Reshaping an antibody against an anti-sigma factor antagonist

The binder, an antibody Fv, covers a largely helical surface of an anti-sigma factor antagonist from an unclassified Bacteroidota bacterium. Hydrophobic side chains there lie among serines and charged residues.

Target sequence: MEIKTEKRDSVVILSVSGRIDVNISTQLEKEVVSNIESNNINIIVDCTNLDYISSSGLRVLLLGLKKTTALKGNFILCNLNKNIAEIFDISGFTSIFKICENVEQAINSLG

Starting antibody: VH: EVQLVQSGAEVKKPGASVKVSCKASGYKFTLFETHWVRQAPGQGLEWMGRIEPKYGETNYAQKFQGRVTMTRDTSISTAYMELSRLRSDDTAVYYCARMLLMYWGQGTLVTVSS VL: QSVLTQPPSVSEAPRQRVTISCSGSSSFIIGDQVHWYQQLPGKAPKLLIYYDTFRSAGVSDRFSGSKSGTSASLAISGLQSEDEADYYCAAQESSSGDPVFGGGTKLTVL

Here is the predicted structure of the unmutated complex.
């Protein structure tokens, strides 16, 4: 699994791929927290290549939302495949996250 | 609608094993972890472990390491929890629950007595 | 012993408001989102509140959740006799995501 970070103007795009299991969740958490501590409070998580996410991975996304919200930033999810979208829906994420079709829609929702 | 239907109550002797089933319906079984939680009479909830049904990965609470085995049969959307070397303090209601513990089975009473 | 501490029991008269506390150890719960469960006698737990403050579908707005630091609260207003139950808080252990339950609180209405 790989996490790629890209900064575009006022947003950071975290591209996650493969399987986010218990072990990879720690790596994802470090990336999310380090960006927030560097004052990057508008984060877009690009799930284009995400195949699976564990409950530990879901907890990391919730942590990111909570931390960015506390700093009046944004934490947006996008590019969910059908299976990931179902996991997020049933996990209650559609009630609490902004979810966009793609990165460009997510960027535009901030302007 | 999401349902988790568990196997019926069991009475076991110390030293035996028990295997509880949990049949899921109303969702894609392979997308979501199944968790097992037990509750001894008059006591609180105790998490036992979880199984990811697509790949079969398991994580067990340390207390149950070496005694619990969690499995699944994806063809019938059913998770299983087996607890071995039973003792009287394993008497409890055993619950299955889907990821985030939003949906729970009805519970299975396992009584361990001589 | 539970790493999430709840009072063993609380009681209050009908139509009044009660608050059930849940406090955690920082060594096991960092940045966690707290869930609250109601367990009626002989029944499986039922999710009331998830992610600190969101009500589960079909749950009355008499139930509300809040969190400050490592302390969370479930408030129940307009108490009714059918609210008599055991109430559990839960969170996830930070490194594993494993559920951690409080010891439970028995609510008696009058």
């Amino acid at each position: 699994m790989e996490i790629k970070t890209e900064k575009r103007d006022s947003v950071v795009i975290l591209s996650v791929s493969g399987r986010i299991d218990v072990n990879i969740s720690t790596q994802l958490e470090k990336e999310v927290v380090s960006n927030i501590e560097s004052n990057n409070i508008n984060i877009i998580v690009d799930c284009t290549n995400l195949d699976y996410i564990s409950s530990s991975g879901l907890r990391v996304l919730l942590l990111g939302l909570k931390k960015t919200t506390a700093l009046k930033g944004n934490f947006i999810l996008c590019n969910l495949n059908k299976n990931i979208a179902e996991i997020f829906d049933i996990s209650g994420f559609t009630s609490i996250f902004k979810i966009c079709e793609n990165v460009e829609q997510a960027i535009n929702s901030l302007g | 609608e999401v349902q988790l239907v568990q196997s019926g109550a069991e009475v076991k002797k110390p030293g035996a094993s028990v295997k509880v089933s949990c049949k899921a319906s109303g969702y894609k079984f392979t997308l979501f972890e199944t968790h097992w939680v037990r509750q001894a009479p008059g006591q609180g909830l105790e998490w036992m472990g979880r199984i990811e049904p697509k790949y079969g990965e398991t994580n067990y609470a340390q207390k149950f390491q070496g005694r619990v085995t969690m499995t699944r049969d994806t063809s019938i959307s059913t998770a299983y929890m087996e607890l071995s070397r039973l003792r009287s303090d394993d008497t409890a209601v055993y619950y299955c629950a889907r990821m985030l513990l939003m949906y729970w089975g009805q519970g299975t009473l396992v009584t361990v007595s001589s | 012993q539970s790493v999430l501490t709840q009072p063993p029991s609380v009681s209050e008269a009908p139509r009044q408001r009660v608050t059930i506390s849940c406090s955690g150890s920082s060594s096991f719960i960092i940045g966690d989102q707290v869930h609250w469960y109601q367990q009626l006698p002989g029944k499986a737990p039922k999710l009331l509140i998830y992610y600190d403050t969101f009500r589960s579908a079909g749950v009355s707005d008499r139930f509300s959740g809040s969190k400050s630091g490592t302390s969370a609260s479930l408030a129940i207003s307009g108490l009714q006799s059918e609210d008599e139950a055991d109430y559990y808080c839960a969170a996830q252990e930070s490194s594993s995501g494993d559920p951690v339950f409080g010891g439970g609180t028995k609510l008696t209405v009058l």

H: and L: mark the antibody's heavy and light chains, each numbered sequentially; residues without a prefix are the target's. Each step makes replacements in the best design so far, called the parent, and is compared with it. All structures and outcomes are computed, and none has been checked by experiment.

1. What happens with asparagine in place of H:Tyr27, which has no steady target contact, and valine in place of L:Ile30, which grazes Arg59? Prediction: the variant binds more weakly and is set aside. H:Asn27 skims Glu86 and Ile90, while L:Val30 loses touch. H:Phe32 leaves Glu86 and H:Arg98 leaves Ile90, so the tyrosine may support nearby loops.

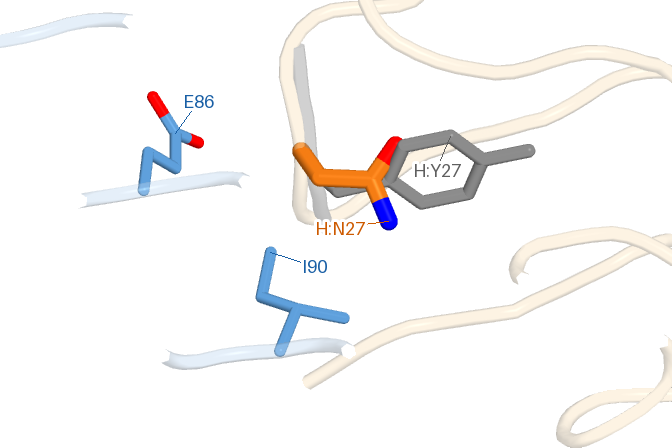
Asparagine in place of H:Tyr27 near Glu86 and Ile90, with the old side chain gray, the new one orange and target residues blue. These views use one predicted model apiece and draw its polar contacts as dashes; the discussion ignores those that don't recur across predictions.

2. L:Asp52 forms a salt bridge with Lys66, and L:Phe54 rests on Ile96. What follows from alanine and lysine in their respective places? Prediction: binding is about the same, and the parent stays. The salt bridge goes, while L:Lys54 hydrogen-bonds to the Ser95 backbone. Gain and loss may cancel.

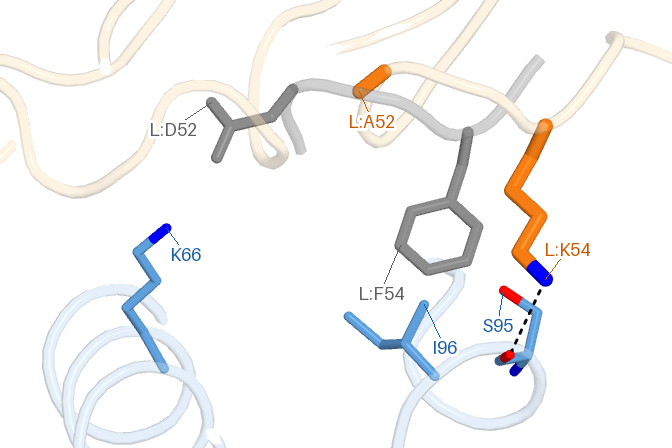
Alanine in place of L:Asp52 and lysine in place of L:Phe54, with Lys66, Ser95 and Ile96.

3. H:Glu33 hydrogen-bonds to Ser55, H:Tyr55 lies against Arg19, and H:Leu100 meets Ser91. How do lysine, tryptophan and valine fare in their respective places? Prediction: binding is far weaker, so the parent remains. The complex cannot be modelled reliably. Lysine cannot accept the serine's hydrogen bond as glutamate can, a plausible but unisolated cause.

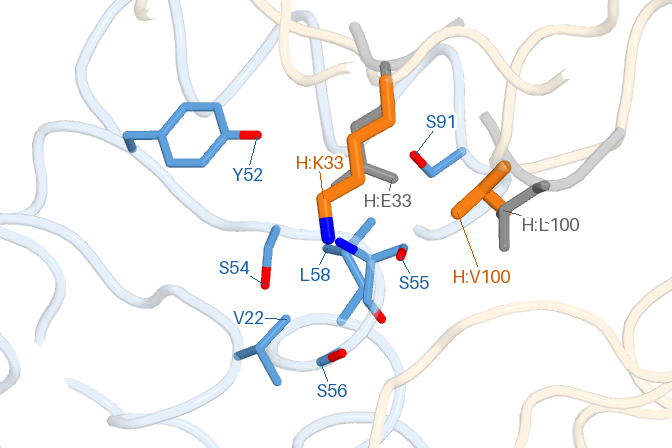
Lysine in place of H:Glu33 and valine in place of H:Leu100, overlaid on the parent's pose near Ser55, Leu58 and Ser91.

4. L:Tyr51 covers Leu62 and Ile96 and hydrogen-bonds to the Ser91 backbone. What if lysine takes its place, with serines in place of H:Glu33 and H:Tyr55, the partners of Ser55 and Arg19? Prediction: this variant binds much more weakly and is dropped. Its placement is uncertain. Charge on a hydrophobic patch could be costly, as could losing glutamate's reach.

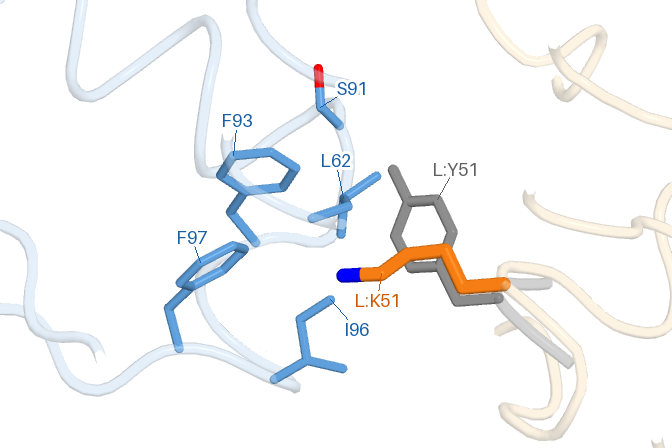
Lysine in place of L:Tyr51, overlaid on the parent's pose near Leu62, Ser91 and Ile96.

5. H:Leu31 touches Asn83, Glu86 and Ile87; the L:Ser96 backbone hydrogen-bonds to Ser56, which L:Gly97 brushes. What do glycine, tryptophan and valine do in their respective places? Prediction: binding weakens sharply, and the parent is kept. No dependable arrangement emerges. Glycine removes a packing side chain, and the bulkier pair may distort the light-chain loop.

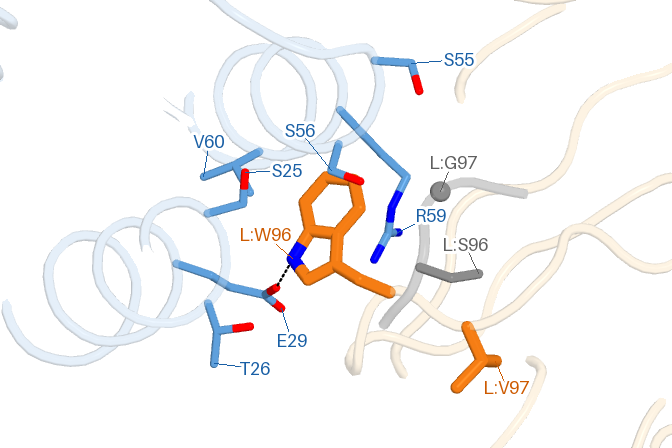
Tryptophan in place of L:Ser96 and valine in place of L:Gly97, near Thr26, Ser56 and Arg59.

6. H:Tyr55 contacts Arg19, L:Asp32 forms a salt bridge with Arg59, and L:Ser95 has no steady partner. What comes of arginine, isoleucine and lysine in their respective places? Prediction: binding hardly changes, and the parent stands. H:Arg55 lies against Arg19 despite their like charges. Salt bridges to Arg59 and, from H:Glu57, to Arg19 disappear, suggesting neither is essential.

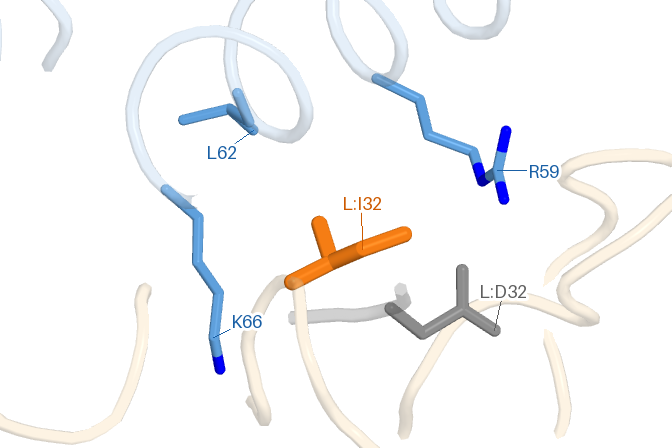
Isoleucine in place of L:Asp32, with Arg59, Leu62 and Lys66.

7. What about phenylalanine in place of H:Tyr55, beside Arg19, leucine in place of L:Ile30, grazing Arg59, and histidine in place of L:Asp32, paired with Arg59? Prediction: the variant binds about as tightly and is not adopted. Phenylalanine keeps the Arg19 contact, and the L:Leu30 backbone hydrogen-bonds to Lys66. The Arg59 salt bridge again seems dispensable, perhaps because water competes for such charges.

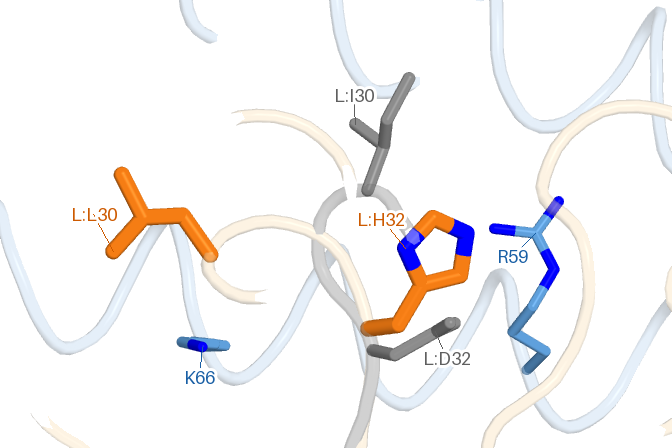
Leucine in place of L:Ile30 and histidine in place of L:Asp32, with Arg59 and Lys66.

8. H:Lys28 forms a salt bridge with Glu86, and L:Tyr51 contacts Leu62, Ser91 and Ile96. What results from asparagine and lysine in their respective places? Prediction: much weaker binding leaves the parent unchanged. The model finds no trustworthy fit. Lysine at L:51 is shared with step 4, which casts suspicion on it, though losing the charge facing Glu86 may also matter.

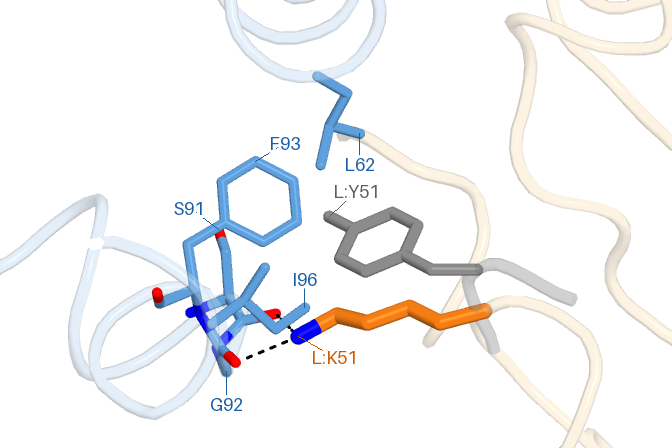
Lysine in place of L:Tyr51, with Leu62, Ser91, Phe93 and Ile96.

9. L:Gln92 lies along Arg59, the L:Ser94 backbone hydrogen-bonds to it, and H:Tyr55 meets Arg19. What happens with lysine in place of the glutamine and alanines in place of the other two? Prediction: the variant binds far more weakly and is discarded. Its contacts are too uncertain to interpret. Lysine may repel Arg59, or the serine may help shape its loop.

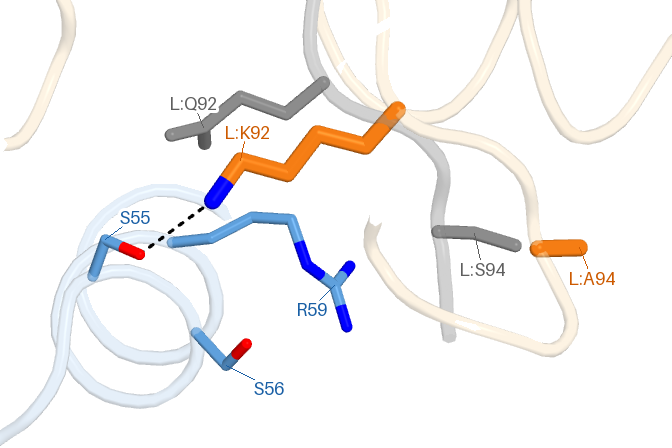
Lysine in place of L:Gln92 and alanine in place of L:Ser94, with Ser55, Ser56 and Arg59.

10. H:Arg50 hydrogen-bonds to Ser55, H:Glu57 pairs with Arg19 near the like-charged Asp21, and L:Tyr51 spans Leu62, Ser91 and Ile96. How do glutamine, asparagine and leucine fare in their respective places? Prediction: binding is roughly unchanged, so the parent continues. The antibody shifts and those heavy-chain bonds vanish, but L:Leu51 retains Leu62 and its backbone hydrogen-bonds to Lys66. Hydrophobic character may matter more at L:51 than the ring itself.

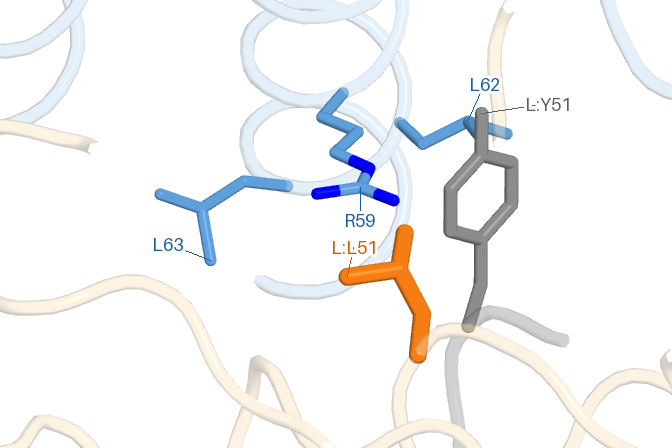
Leucine in place of L:Tyr51, with the parent overlaid on the new pose near Arg59, Leu62 and Leu63.

11. H:Leu31 touches Asn83, Glu86 and Ile87, H:Arg50 bonds to Ser55, and H:Leu100 meets Ser91. What follows from tyrosines in place of the first two and threonine in place of the third? Prediction: binding is weaker, and the parent is retained. H:Tyr31 keeps only Asn83, H:Tyr50 loses Ser55, and H:Thr100 scarcely reaches Ser91. Since step 10 tolerates losing H:Arg50, poorer packing at the leucine sites is a reasonable suspect.

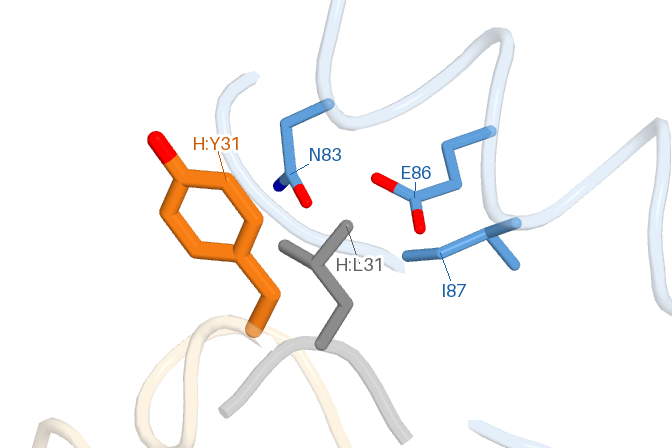
Tyrosine in place of H:Leu31, with Asn83, Glu86 and Ile87.

12. H:Lys28 pairs with Glu86, H:Glu57 pairs with Arg19 near Asp21, and L:Phe54 rests on Ile96. What do arginine, asparagine and tyrosine do in their respective places? Prediction: the variant binds more tightly and becomes the parent. H:Arg28 keeps the salt bridge and adds a hydrogen bond to Asn83, H:Asn57 removes a negative charge near Asp21, and L:Tyr54 preserves the Ile96 contact. Arginine's broader bonding group may help, but the credit cannot be divided.

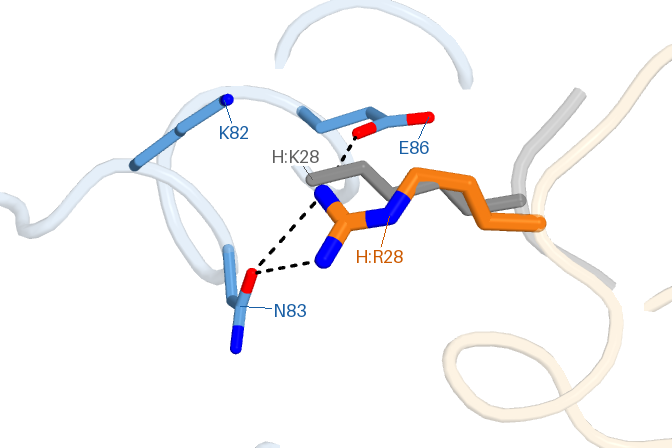
Arginine in place of H:Lys28, with Lys82, Asn83 and Glu86.

13. What happens with aspartate in place of H:Met102, which now contacts Ser91, and asparagine in place of L:Gly31, which skims Lys66? Prediction: binding tightens, and both replacements pass into the new parent. H:Asp102 brushes Ile90, while L:Asn31 lightly touches Leu63, Lys66 and Lys67. Such faint contacts do not explain the gain.

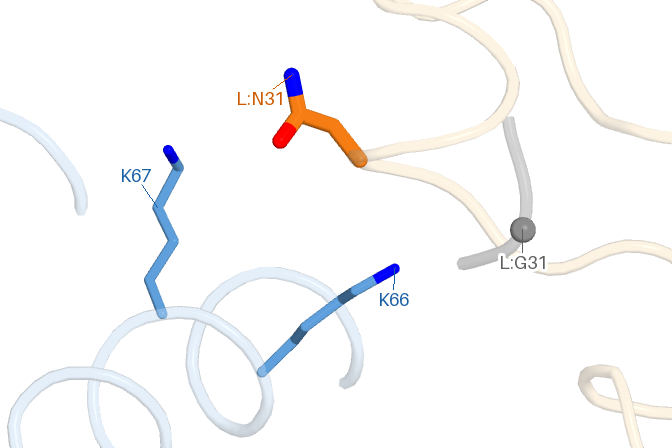
Asparagine in place of L:Gly31, with the parent overlaid on the new pose near Lys66 and Lys67.

14. H:Phe32 covers Glu86, Ile87 and Ile90, H:Tyr55 meets Arg19, and L:Ser95 grazes Thr26. What comes of isoleucine, alanine and phenylalanine in their respective places? Prediction: no real change in binding, so the parent stays. H:Ile32 retains only Ile90 and H:Ala55 nearly loses Arg19, while L:Phe95 settles against Glu29, perhaps compensating. Alanine at H:55 is tolerated here, pointing to the light-chain replacements in step 9.

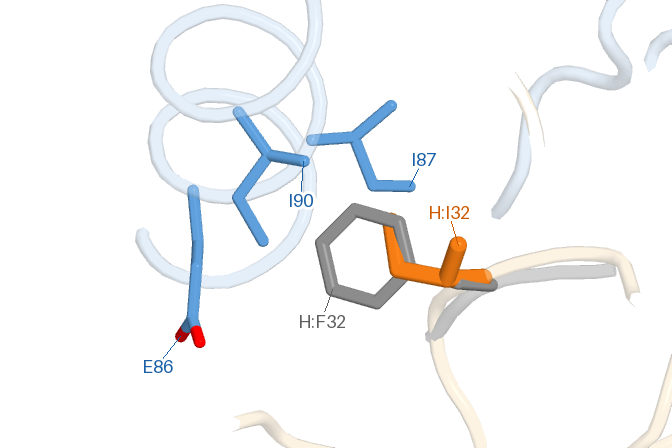
Isoleucine in place of H:Phe32, with Glu86, Ile87 and Ile90.

15. H:Phe32 covers Glu86, Ile87 and Ile90, H:Glu33 touches Ser54 and bonds to Ser55, and the L:Ser94 backbone bonds to Arg59. How do tyrosine, aspartate and proline fare in their respective places? Prediction: the variant binds far more weakly and is rejected. H:Tyr32 hydrogen-bonds to Glu86, and H:Asp33 to Tyr52 and Ser55. However, the backbone bonds from L:94 to Arg59 and L:Ser96 to Ser56 both disappear. Proline may reshape that loop, though the shorter acid could also contribute.

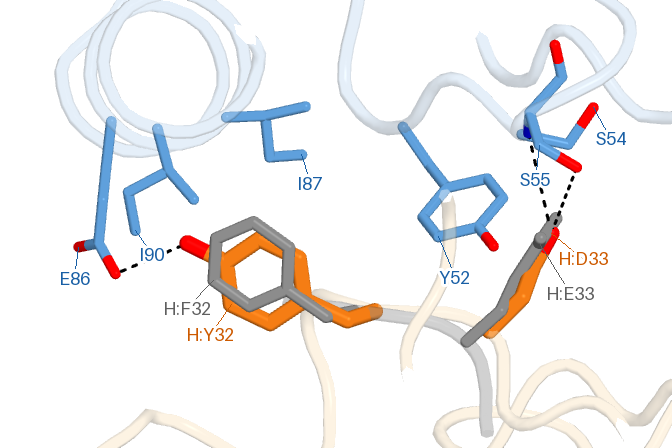
Tyrosine in place of H:Phe32 and aspartate in place of H:Glu33, with Tyr52, Ser55, Glu86 and Ile90.

16. H:Tyr55 meets Arg19, the L:Ile30 backbone now bonds to Lys66, and L:Tyr54 rests on Ile96. What results from arginine in place of each tyrosine and threonine in place of the isoleucine? Prediction: this design binds more tightly and takes over as parent. H:Arg55 lies against Arg19, and L:Thr30 only grazes Lys66. L:Arg54 keeps Ile96 while hydrogen-bonding to both backbone and side chain of Ser95, making it the likeliest contributor, although it is not tested alone.

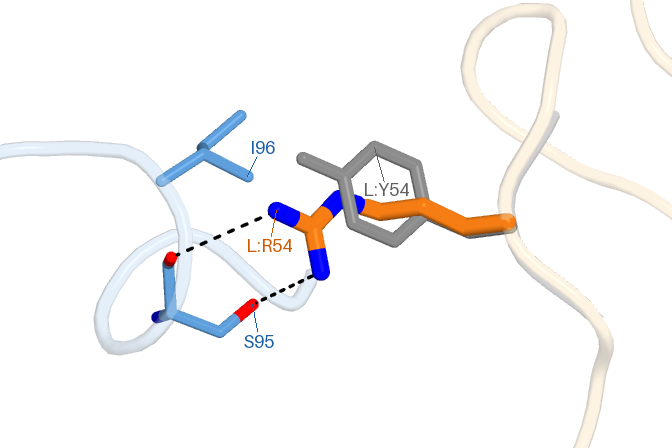
Arginine in place of L:Tyr54, with Ser95 and Ile96.

17. H:Lys54 has no steady contact, L:Gln33 touches Leu62, and L:Arg54 engages Ser95 and Ile96. What do glutamate, leucine and tyrosine do in their respective places? Prediction: binding weakens, and the parent holds. H:Glu54 gains a salt bridge with Arg19, and L:Leu33 reaches Leu63 as well as Leu62. Hydrogen bonds to Ser95 are lost, as are those from L:Gln92 to Ser55 and L:Ser94 to Arg59, and these losses apparently outweigh the gains.

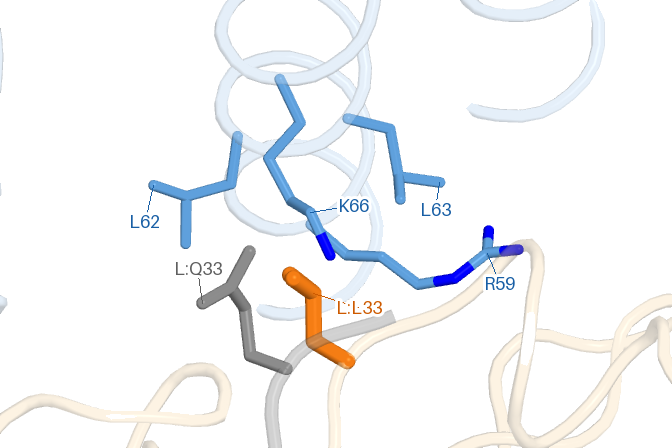
Leucine in place of L:Gln33, with Arg59, Leu62, Leu63 and Lys66.

18. H:Glu33 bonds to Ser55, the L:Ser94 backbone bonds to Arg59, and L:Gly97 brushes Ser56 and Arg59. What happens with leucine, isoleucine and leucine in their respective places? Prediction: binding is much weaker, and the parent is kept. The model cannot place the antibody with confidence. Leucine cannot reproduce glutamate's hydrogen bonds, and added bulk may crowd the light-chain loop.

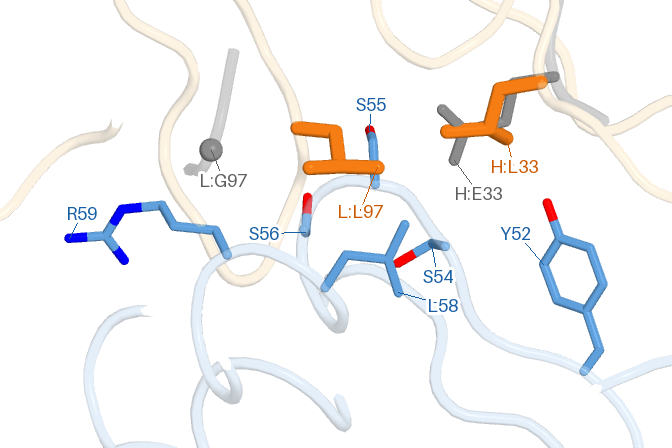
Leucine in place of both H:Glu33 and L:Gly97, overlaid on the parent's pose near Ser55, Ser56 and Arg59.

The best design comes from step 16 and is predicted to bind far more tightly than the start, with a confidently modelled interface. It carries H:Arg28, H:Arg55, H:Asn57, H:Asp102, L:Thr30, L:Asn31 and L:Arg54.

Final antibody: VH: EVQLVQSGAEVKKPGASVKVSCKASGYRFTLFETHWVRQAPGQGLEWMGRIEPKRGNTNYAQKFQGRVTMTRDTSISTAYMELSRLRSDDTAVYYCARMLLDYWGQGTLVTVSS VL: QSVLTQPPSVSEAPRQRVTISCSGSSSFITNDQVHWYQQLPGKAPKLLIYYDTRRSAGVSDRFSGSKSGTSASLAISGLQSEDEADYYCAAQESSSGDPVFGGGTKLTVL

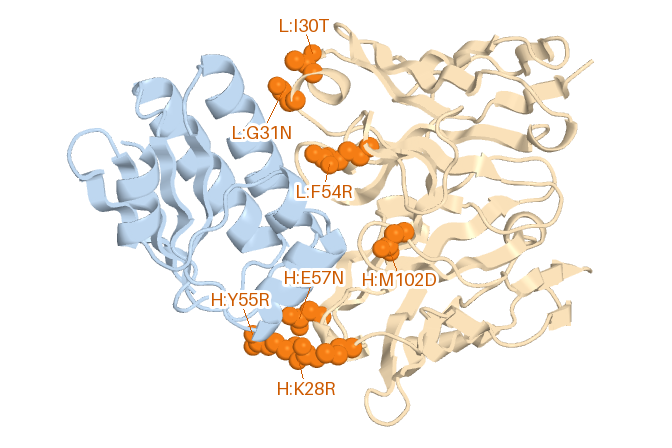
The whole final complex, with the target pale blue, the antibody pale orange and side chains that differ from the start as orange spheres.

What does this target want from a binder? With the caution that no replacement is tested alone, the predictions favor preserving the hydrogen bonds around Ser55, Ser56 and Arg59. That means glutamate at H:33 and an undisturbed light-chain loop containing Gln92, Ser94, Ser96 and Gly97, all on the L: chain. Every variant altering H:Glu33, L:Ser94 or L:Gly97 is predicted to bind far more weakly.

They also favor hydrophobic cover: leucine at H:31 and phenylalanine at H:32 along the helix from Asn83 to Ile90, leucine at H:100 by Leu58 and Ser91, and tyrosine, or possibly leucine, at L:51 over Leu62. At the edges they favor arginines that combine packing with hydrogen bonding, at H:28 for Asn83 and Glu86 and at L:54 for Ser95 and Ile96.

H:55 appears permissive, and the salt bridges from L:Asp32, L:Asp52 and H:Glu57 seem expendable. The predictions argue against lysine at L:51 or L:92, proline at L:94, bulk at L:97, and trading established hydrogen bonds for extra contacts elsewhere.